Client: What surface does this binder cover on its target, a DUF6795 domain-containing protein from Gammaproteobacteria?

Target: MFGLFKTYDVHMCSEVKGVLTLDGSPLGGIVVNRYLKFAYKLEKEDQTITNQDGSFYLPEVKIQSKIPGDMFSQESTFQLITVNYSDKSYELWRSKFPGLVELSEYKKKLSCLNGDLSSEKVNFAFQNDTDENLEFSASSICRWENDFEVYQINDDTDYFKDL

Starting minibinder: MPRLIEISDDGRYYIFEDEKGRRFSVQLLPNRPKRGRPLKLIAPNLPEGVTEEEVKKVLRKNKKRILKVLREV

Here is the predicted structure of the unmutated complex.
């Protein structure tokens, strides 16, 4: 009975630090939007505005929730960070964040969220430091120097051939 | 014939229920599509009378649903 009334601390998204450019030139005064949804239920939204040098910042988001994970599924937070510019939407970050506690792998990516609006959106994987059988993934127009494995979803691989 | 009840948010765990109402889970790895990496079933604790081939058959019938989950992370 001990856990029936427990409220859980839920980390939804790490702090975000980045720079926004277009063809290498800083984009100041641009609204950066963040949308977060935990367990398909709890939504949070916030935004910031880029500085003249293109830089922007969003703080860590944590909440209190009575939604615990069950034994057959993991709690996750959908994370979406976007910019609207010249009637087009650009995804700086789209990922599912697993669990309730901040992960350094996500914090590292989000602390260097540097996007150029001329860049194409890619899907990429990054290392899960605690479980080598799992990888994290995201899609973004942003680029990272390290731990950034771009992949294609629509290749010719028959993913079900061994089943 | 068991049926697929639920897929975990990370695409790793697949919850089944057999004809006797017994629930069990299996894993598919890697937990997202990668070029040249077909999905591998890990099913160490199947209930008595439930075969790995039966589970594979159900998973193959659910390809579209599974890929939708895996493409979302």
């Amino acid at each position: 009975m001990f856990g029936l009334f427990k409220t859980y601390d839920v980390h939804m998204c790490s702090e975000v630090k980045g720079v926004l450019t277009l063809d290498g030139s800083p984009l100041g005064g641009i609204v950066v939007n963040r949308y977060l949804k935990f367990a398909y239920k709890l939504e949070k939204e916030d935004q910031t505005i880029t500085n003249q040098d293109g830089s922007f910042y969003l703080p860590e988001v944590k909440i209190q929730s009575k939604i615990p994970g069950d034994m057959f599924s993991q709690e996750s937070t959908f994370q979406l960070i976007t910019v609207n510019y010249s009637d087009k939407s650009y995804e700086l970050w789209r990922s599912k964040f697993p669990g309730l506690v901040e992960l350094s792998e996500y914090k590292k990516k989000l602390s260097c969220l540097n996007g150029d609006l001329s860049s194409e959106k890619v899907n990429f994987a990054f290392q899960n430091d605690t479980d080598e059988n799992l990888e994290f993934s995201a899609s973004s127009i942003c680029r990272w120097e390290n731990d950034f494995e771009v992949y294609q979803i629509n290749d010719d691989t028959d993913y079900f051939k061994d089943l | 014939m068991p049926r697929l009840i639920e897929i975990s948010d990370d695409g790793r765990y697949y919850i089944f229920e057999d004809e006797k109402g017994r629930r069990f889970s299996v894993q598919l790895l890697p937990n997202r599509p990668k070029r040249g990496r077909p999905l591998k079933l890990i099913a160490p604790n199947l209930p008595e009378g439930v075969t790995e081939e039966e589970v594979k058959k159900v998973l193959r019938k659910n390809k579209k649903r599974i890929l939708k989950v895996l493409r979302e992370v």

Consultant: It covers the target's C-terminal tail around Tyr159, Phe160 and Leu163, a neighbouring stretch from Leu134 to Ser137, and loops bearing Tyr40 and Phe72. All structures and outcomes here are model predictions, with no experimental test behind them.

Client: Take arginine in place of the binder's Pro38, which rests against the target's Lys161 and Asp162.

Consultant: That is predicted to diminish binding, and no reliable pose emerges. Proline's rigidity may help shape this binder loop.

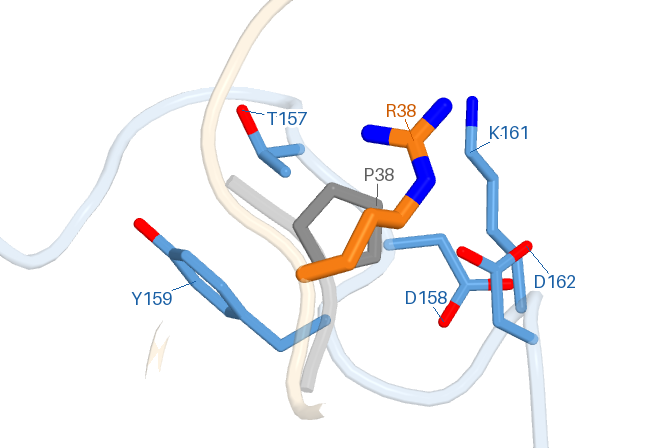
Arginine in place of Pro38, overlaid on the earlier pose near target Lys161 and Asp162, with the old side chain gray, the new orange and target residues blue. Each close-up shows one of several predicted models, with close polar atoms joined by dashes; the description keeps to bonds found in a majority of the models.

Client: What about lysine in place of Ser25, proline in place of Arg32 and glutamate in place of Arg37? Arg32 lies against target Ser137 and Tyr151; Ser25 grazes target Phe72, and Arg37 target Tyr159.

Consultant: Together they are predicted to boost binding greatly, making this the best design so far. Pro32 nestles against target Ala125, Glu135 and Tyr151, while Lys25 and Glu37 make only glancing contact. Binder Asn31 gains a backbone hydrogen bond with target Glu135, though binder Lys34 loses its salt bridges. Proline may brace the loop, but the mutations share the credit.

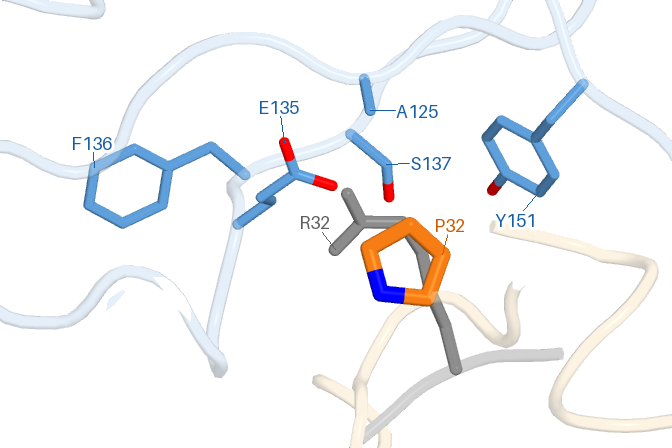
Proline in place of Arg32, with target Ala125, Glu135 and Tyr151.

Client: Building on that, try arginine in place of Asp9, tyrosine in place of Arg71 and serine in place of Glu72.

Consultant: Asp9 touches target Tyr40 and hydrogen-bonds to Gln74, Ser76 and Lys96. Arg71 meets target Asn123, Ile153 and Asp155, while Glu72 brushes Arg94. The mutant is predicted to diminish binding sharply, leaving no dependable pose. Removing the salt bridge to Asp155 or putting positive charge near Lys96 could be responsible.

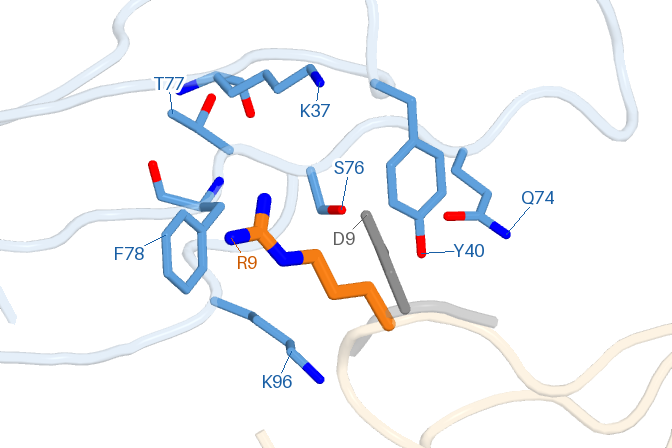
Arginine in place of Asp9, overlaid on the earlier pose near target Tyr40, Ser76 and Lys96.

Client: And tryptophan in place of Ile66, leucine in place of Arg71 and tyrosine in place of Val73?

Consultant: Ile66 touches target Phe160, Arg71 pairs with Asp155, and Val73 sits against Asn123 and Ser137 through Ser139. Here the mutations are predicted to diminish binding greatly. Trp66 adds target Tyr159, but Leu71 keeps only Ile153, and Tyr73 moves to Lys96. The added hydrophobic bulk apparently cannot replace the lost pairing and fit.

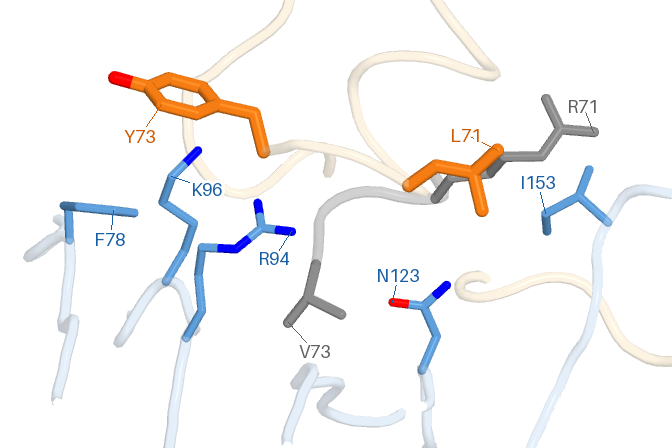
Tyrosine in place of Val73 and leucine in place of Arg71 near target Lys96 and Ile153, with the old binder overlaid on the new pose.

Client: Suppose we put tryptophan in place of both Pro32 and Val73.

Consultant: Pro32 contacts target Ala125, Glu135 and Tyr151, and Val73 the strand around Ala138. The pair is predicted to diminish binding severely, and no credible pose remains. Either site may be too tight for so large a ring.

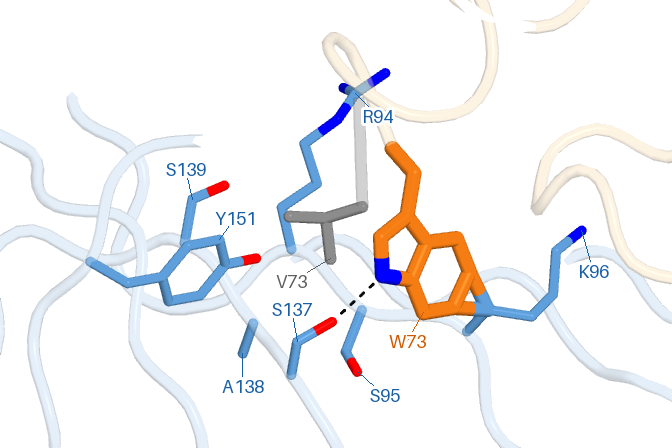
Tryptophan in place of Val73, with target Ser137, Ala138 and Ser139.

Client: How about just serine in place of Pro32, at that same site by target Tyr151?

Consultant: This too is predicted to diminish binding greatly, with no trustworthy pose. Serine is small, so crowding cannot be the whole story. The position probably needs proline's backbone restraint and compact, nonpolar ring.

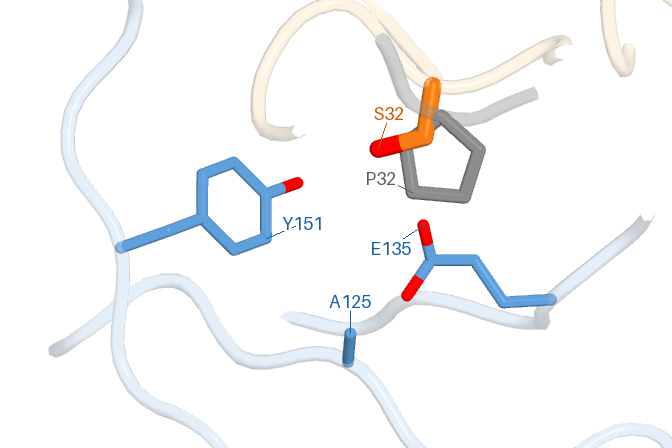
Serine in place of Pro32, with target Ala125, Glu135 and Tyr151.

Client: What does glutamine in place of Ile15 do? The isoleucine just skims target Phe72.

Consultant: It is predicted to diminish binding. Gln15 and binder Glu6 and Ser8 all gain packing with Phe72, so contacts don't explain the result. Isoleucine may better support the binder's strand.

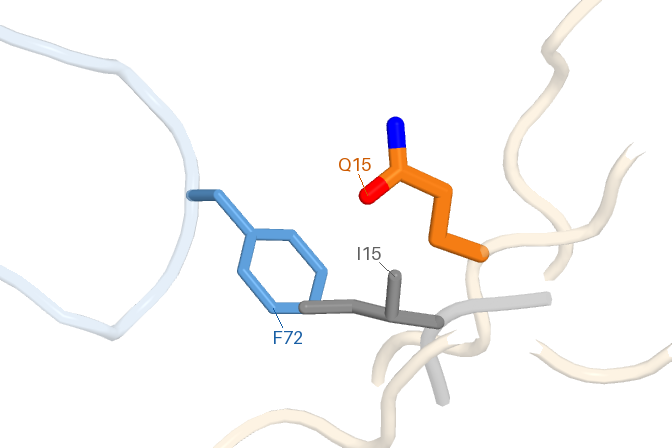
Glutamine in place of Ile15, beside target Phe72.

Client: Consider arginine in place of Lys34 with leucine in place of Arg71.

Consultant: Lys34 lightly touches target Glu135, Thr157 and Tyr159; Arg71 has its salt bridge to Asp155. The combination is predicted to diminish binding substantially. Arg34 pairs with target Glu135, but Leu71 only rests on Tyr159, and binder Arg35 and Lys40 lose salt bridges to the tail. Those losses may outweigh the gain.

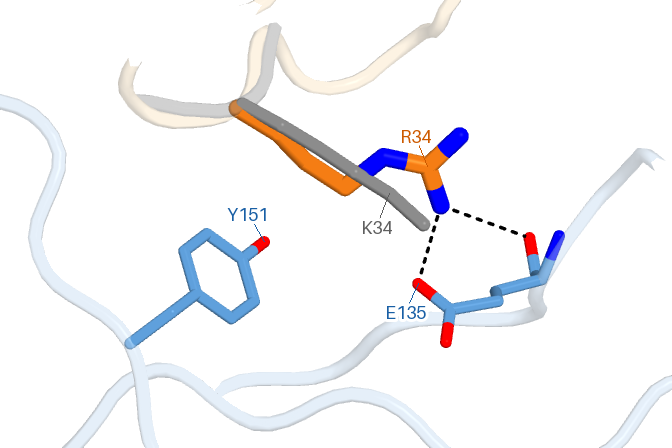
Arginine in place of Lys34 near target Glu135 and Tyr151, with the old binder overlaid on the new pose.

Client: And asparagine in place of Arg12, which leans on target Leu134?

Consultant: That is predicted to diminish binding steeply. The pose shifts, Asn12 lands on target Phe78, and binder Asn31 loses its backbone bond with target Glu135. Arginine's long reach probably helps hold the binder in register.

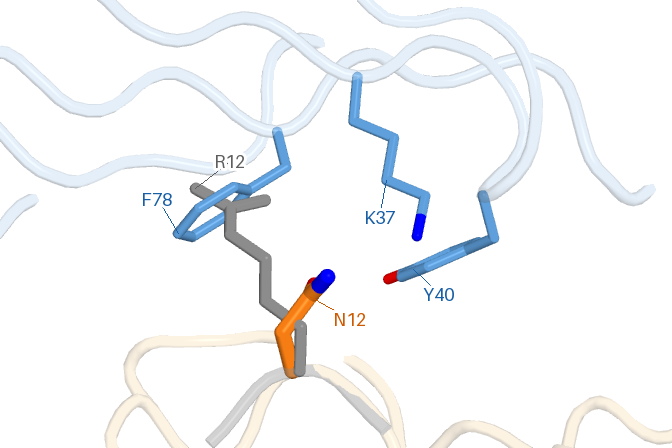
Asparagine in place of Arg12 near target Tyr40 and Phe78, with the old binder overlaid on the new pose.

Client: What of tryptophan in place of Asp9 and methionine in place of Lys63? Asp9 sits among target Tyr40, Gln74, Ser76 and Lys96, and Lys63 against Phe160.

Consultant: Predicted binding is essentially unchanged, so neither is carried forward. Trp9 spreads onto target Thr77 and Phe78 while still making hydrogen bonds, and Met63 stays on Phe160. Binder Lys40 loses its salt bridge to target Asp162, so gains and losses may cancel.

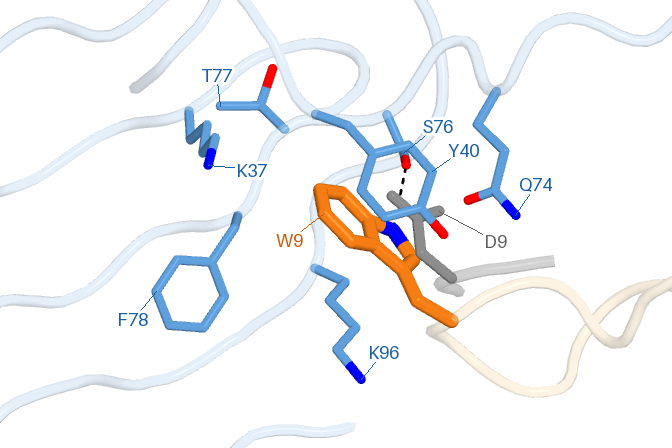
Tryptophan in place of Asp9, with target Tyr40, Ser76, Phe78 and Lys96.

Client: Try valine in place of Leu59 and histidine in place of Arg60.

Consultant: Leu59 hardly reaches target Phe160, while Arg60 touches Leu163 and hydrogen-bonds to its backbone. These mutations are predicted to boost binding, and both enter the best design so far. Val59 and His60 each pack against Phe160, and His60 keeps the Leu163 contacts. The helix seems to cradle the tail more closely, though neither mutation is isolated.

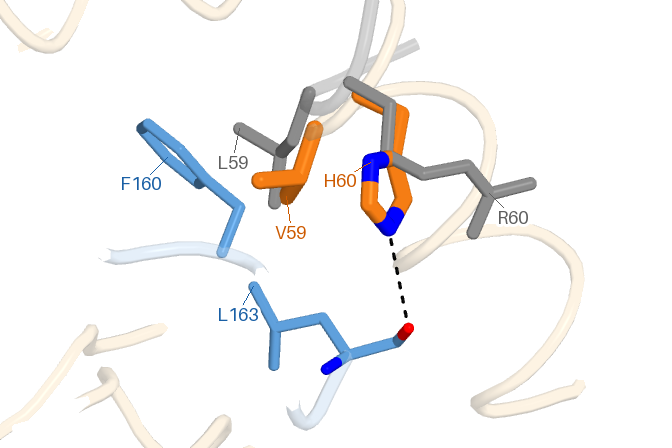
Histidine in place of Arg60 and valine in place of Leu59, with target Phe160 and Leu163.

Client: From there, how does methionine in place of Leu29 fare? The leucine lies against target Asn133 and Leu134.

Consultant: The swap is predicted to diminish binding. Methionine touches the same residues, so the contacts offer no explanation; its greater flexibility might be a cost.

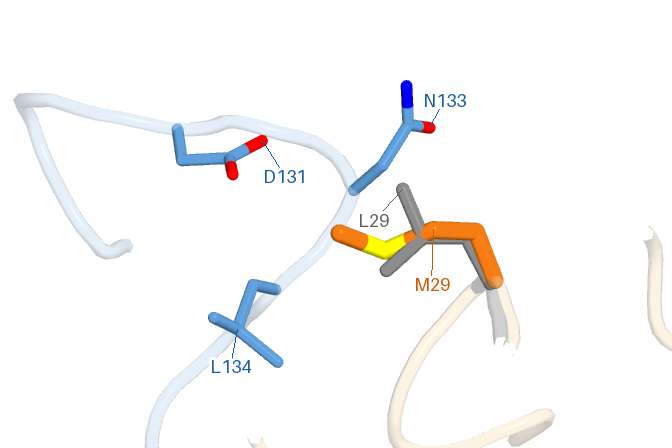
Methionine in place of Leu29, with target Asn133 and Leu134.

Client: And lysine in place of His60, which touches target Phe160 and Leu163?

Consultant: It is predicted to diminish binding greatly. Lys60 keeps the hydrogen bond to Leu163 but misses Phe160, and binder Ile15 and Arg23 leave target Phe72. The earlier arginine also missed Phe160, suggesting that a ring fits here better than a long, charged chain.

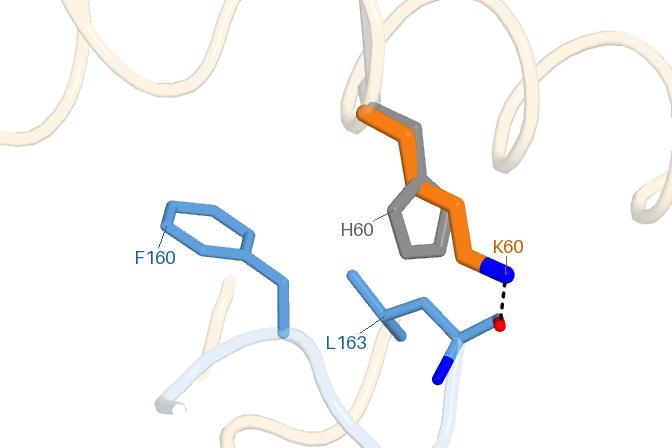
Lysine in place of His60, with target Phe160 and Leu163.

Client: What about valine in place of Ile7, which only grazes target Gln74?

Consultant: This is predicted to boost binding, and Val7 joins the best design so far. It makes no lasting target contact itself, but binder Arg12 gains packing with target Phe136 and a hydrogen bond to the Glu135 backbone. The benefit is probably indirect, with the smaller side chain letting the nearby loop settle.

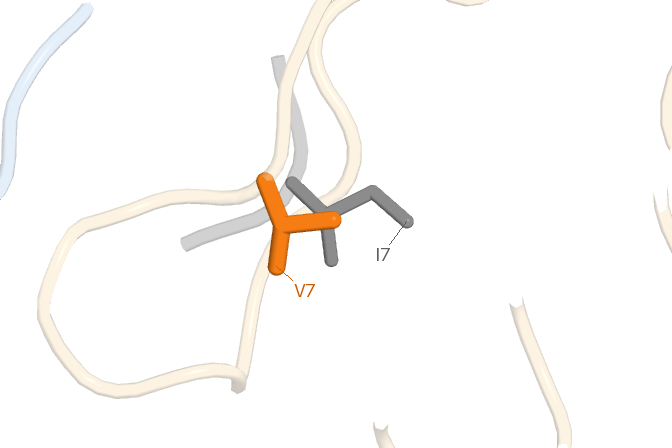
Valine in place of Ile7, with no target residue close enough to draw.

Client: Now take tyrosine in place of Asp10 and glutamine in place of Leu28.

Consultant: Asp10 skims target Gln74, Ser76, Lys96 and Pro98, and Leu28 skims Leu163. The mutant is predicted to diminish binding heavily. Tyr10 packs against target Lys96 and Gln28 brushes Leu134, while binder Ile15 and Lys25 lose target Phe72. Either mutation might disturb how the binder's sheet sits.

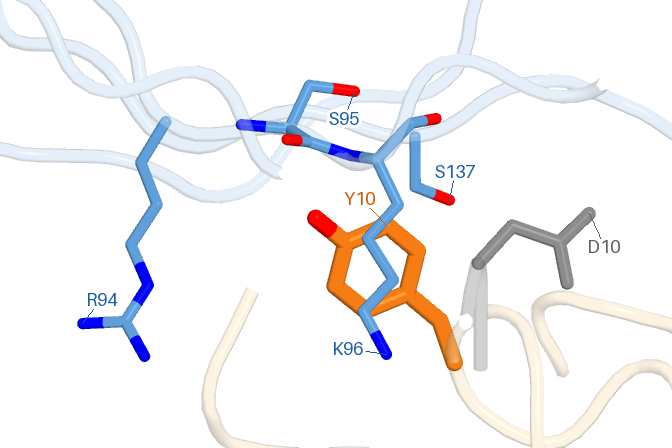
Tyrosine in place of Asp10 near target Lys96, with the old binder overlaid on the new pose.

Client: How about leucine in place of Pro30, which has only faint contact with target Asn133?

Consultant: That is predicted to diminish binding greatly. Leu30 reaches target Ile153 and Tyr159, but binder Arg12 loses target Glu135 and Phe136, and binder Ile15 loses target Phe72. The proline probably matters for loop shape.

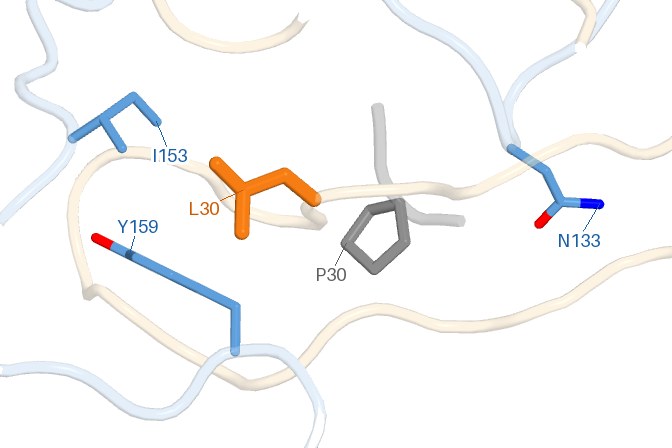
Leucine in place of Pro30, with target Asn133, Ile153 and Tyr159.

Client: And asparagine in place of Pro33, lysine in place of Glu37 and phenylalanine in place of Leu70?

Consultant: Pro33 rests on target Ile153 and Tyr159, Glu37 brushes Tyr159, and Leu70 meets Ile153. The set is predicted to diminish binding sharply, with no convincing pose. Losing proline's nonpolar packing is one possible cause, but the effects cannot be separated.

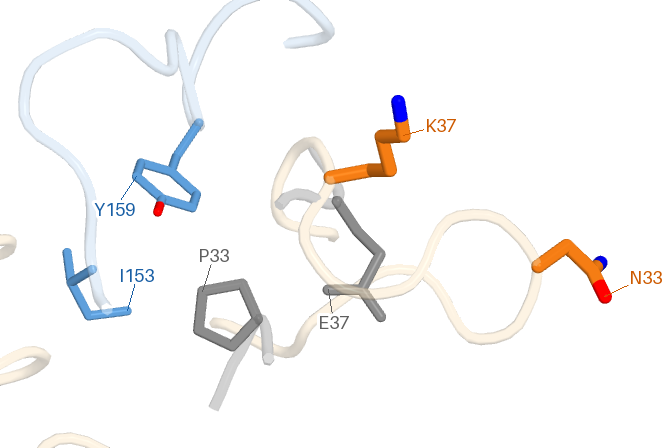
Asparagine in place of Pro33 and lysine in place of Glu37, overlaid on the earlier pose near target Ile153 and Tyr159.

Client: Suppose we use glycine in place of Lys25, histidine in place of Pro33 and lysine in place of Arg71.

Consultant: Lys25 touches target Phe72 and hydrogen-bonds to the Met71 backbone, Pro33 lies on Ile153 and Tyr159, and Arg71 engages Ile153 and Asp155. Replacing them is predicted to diminish binding severely, and the pose becomes uncertain. Glycine may loosen the strand, histidine may distort the loop, and lysine offers fewer hydrogen-bonding options than arginine.

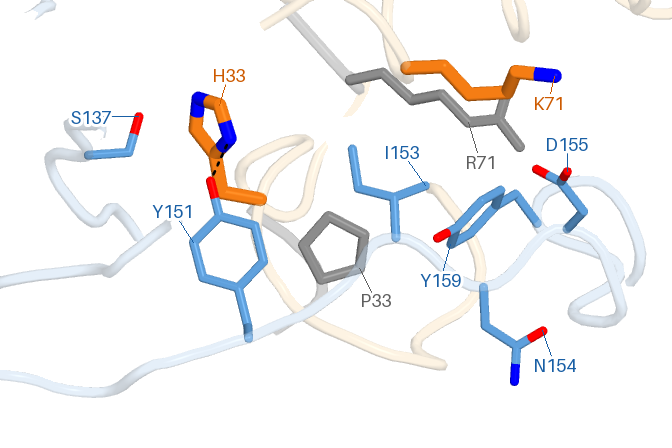
Lysine in place of Arg71 and histidine in place of Pro33, with target Ile153, Asp155 and Tyr159.

Client: What about arginine in place of Asn31, with phenylalanine in place of both Leu67 and Leu70?

Consultant: Asn31 bonds backbone to backbone with target Asn133 and Glu135; Leu67 touches target Tyr159 and Phe160, and Leu70 touches Ile153. These mutations are predicted to diminish binding greatly. Arg31 keeps the backbone bonds and adds a hydrogen bond to target Ser137, and both rings pack against Ile153 and Tyr159. Binder Lys25 loses its bond to target Met71, but the contacts hardly explain so large a drop.

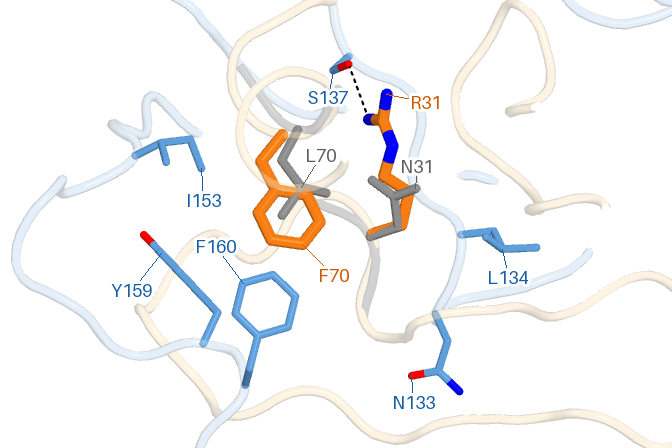
Arginine in place of Asn31 and phenylalanine in place of Leu70, with target Ser137, Ile153, Tyr159 and Phe160.

Client: Which design is best overall?

Consultant: The one carrying Val7, Lys25, Pro32, Glu37, Val59 and His60. Its modelled interface is confident, and its changes are predicted to boost binding greatly over the start.

Final design: MPRLIEVSDDGRYYIFEDEKGRRFKVQLLPNPPKRGEPLKLIAPNLPEGVTEEEVKKVVHKNKKRILKVLREV

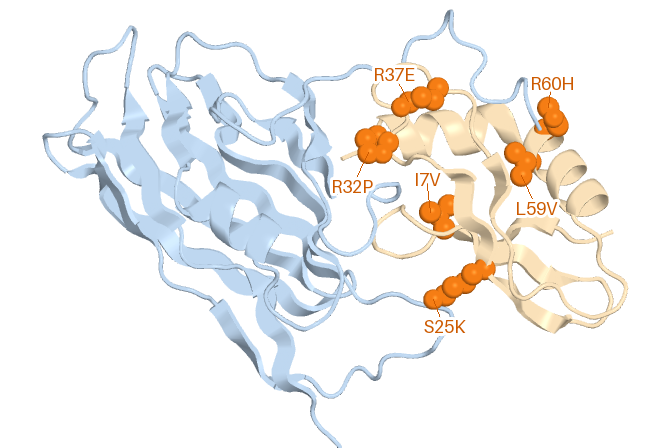
The final complex, with the target pale blue, the binder pale orange and side chains that differ from the start as orange spheres.

Client: So what does this target want from a binder?

Consultant: The predictions favor a nonpolar cradle for the target's Tyr159, Phe160 and Leu163, built from binder Leu39, Val59, Ile66 and Leu67, with His60 adding a ring and a hydrogen bond. Along the target's Asn133 to Phe136, they favor the binder's long Arg12, branched Leu29 and backbone pairing through Asn31. Binder prolines at 30, 32, 33 and 38 appear to shape the loop, while the smaller Val7 seems to help indirectly.

Binder Ile15, Arg23 and Lys25 cover target Phe72, and compact Val73 fits beside target Ala138. Positive charge suits binder positions 34 and 71, facing target Glu135, Glu149 and Asp155, although Arg71 is only ever replaced alongside other mutations.

The predictions argue against replacing those prolines, shortening Arg12 or putting lysine at 60. Adding large aromatics brings no gain in any combination tried, even when it creates new contacts.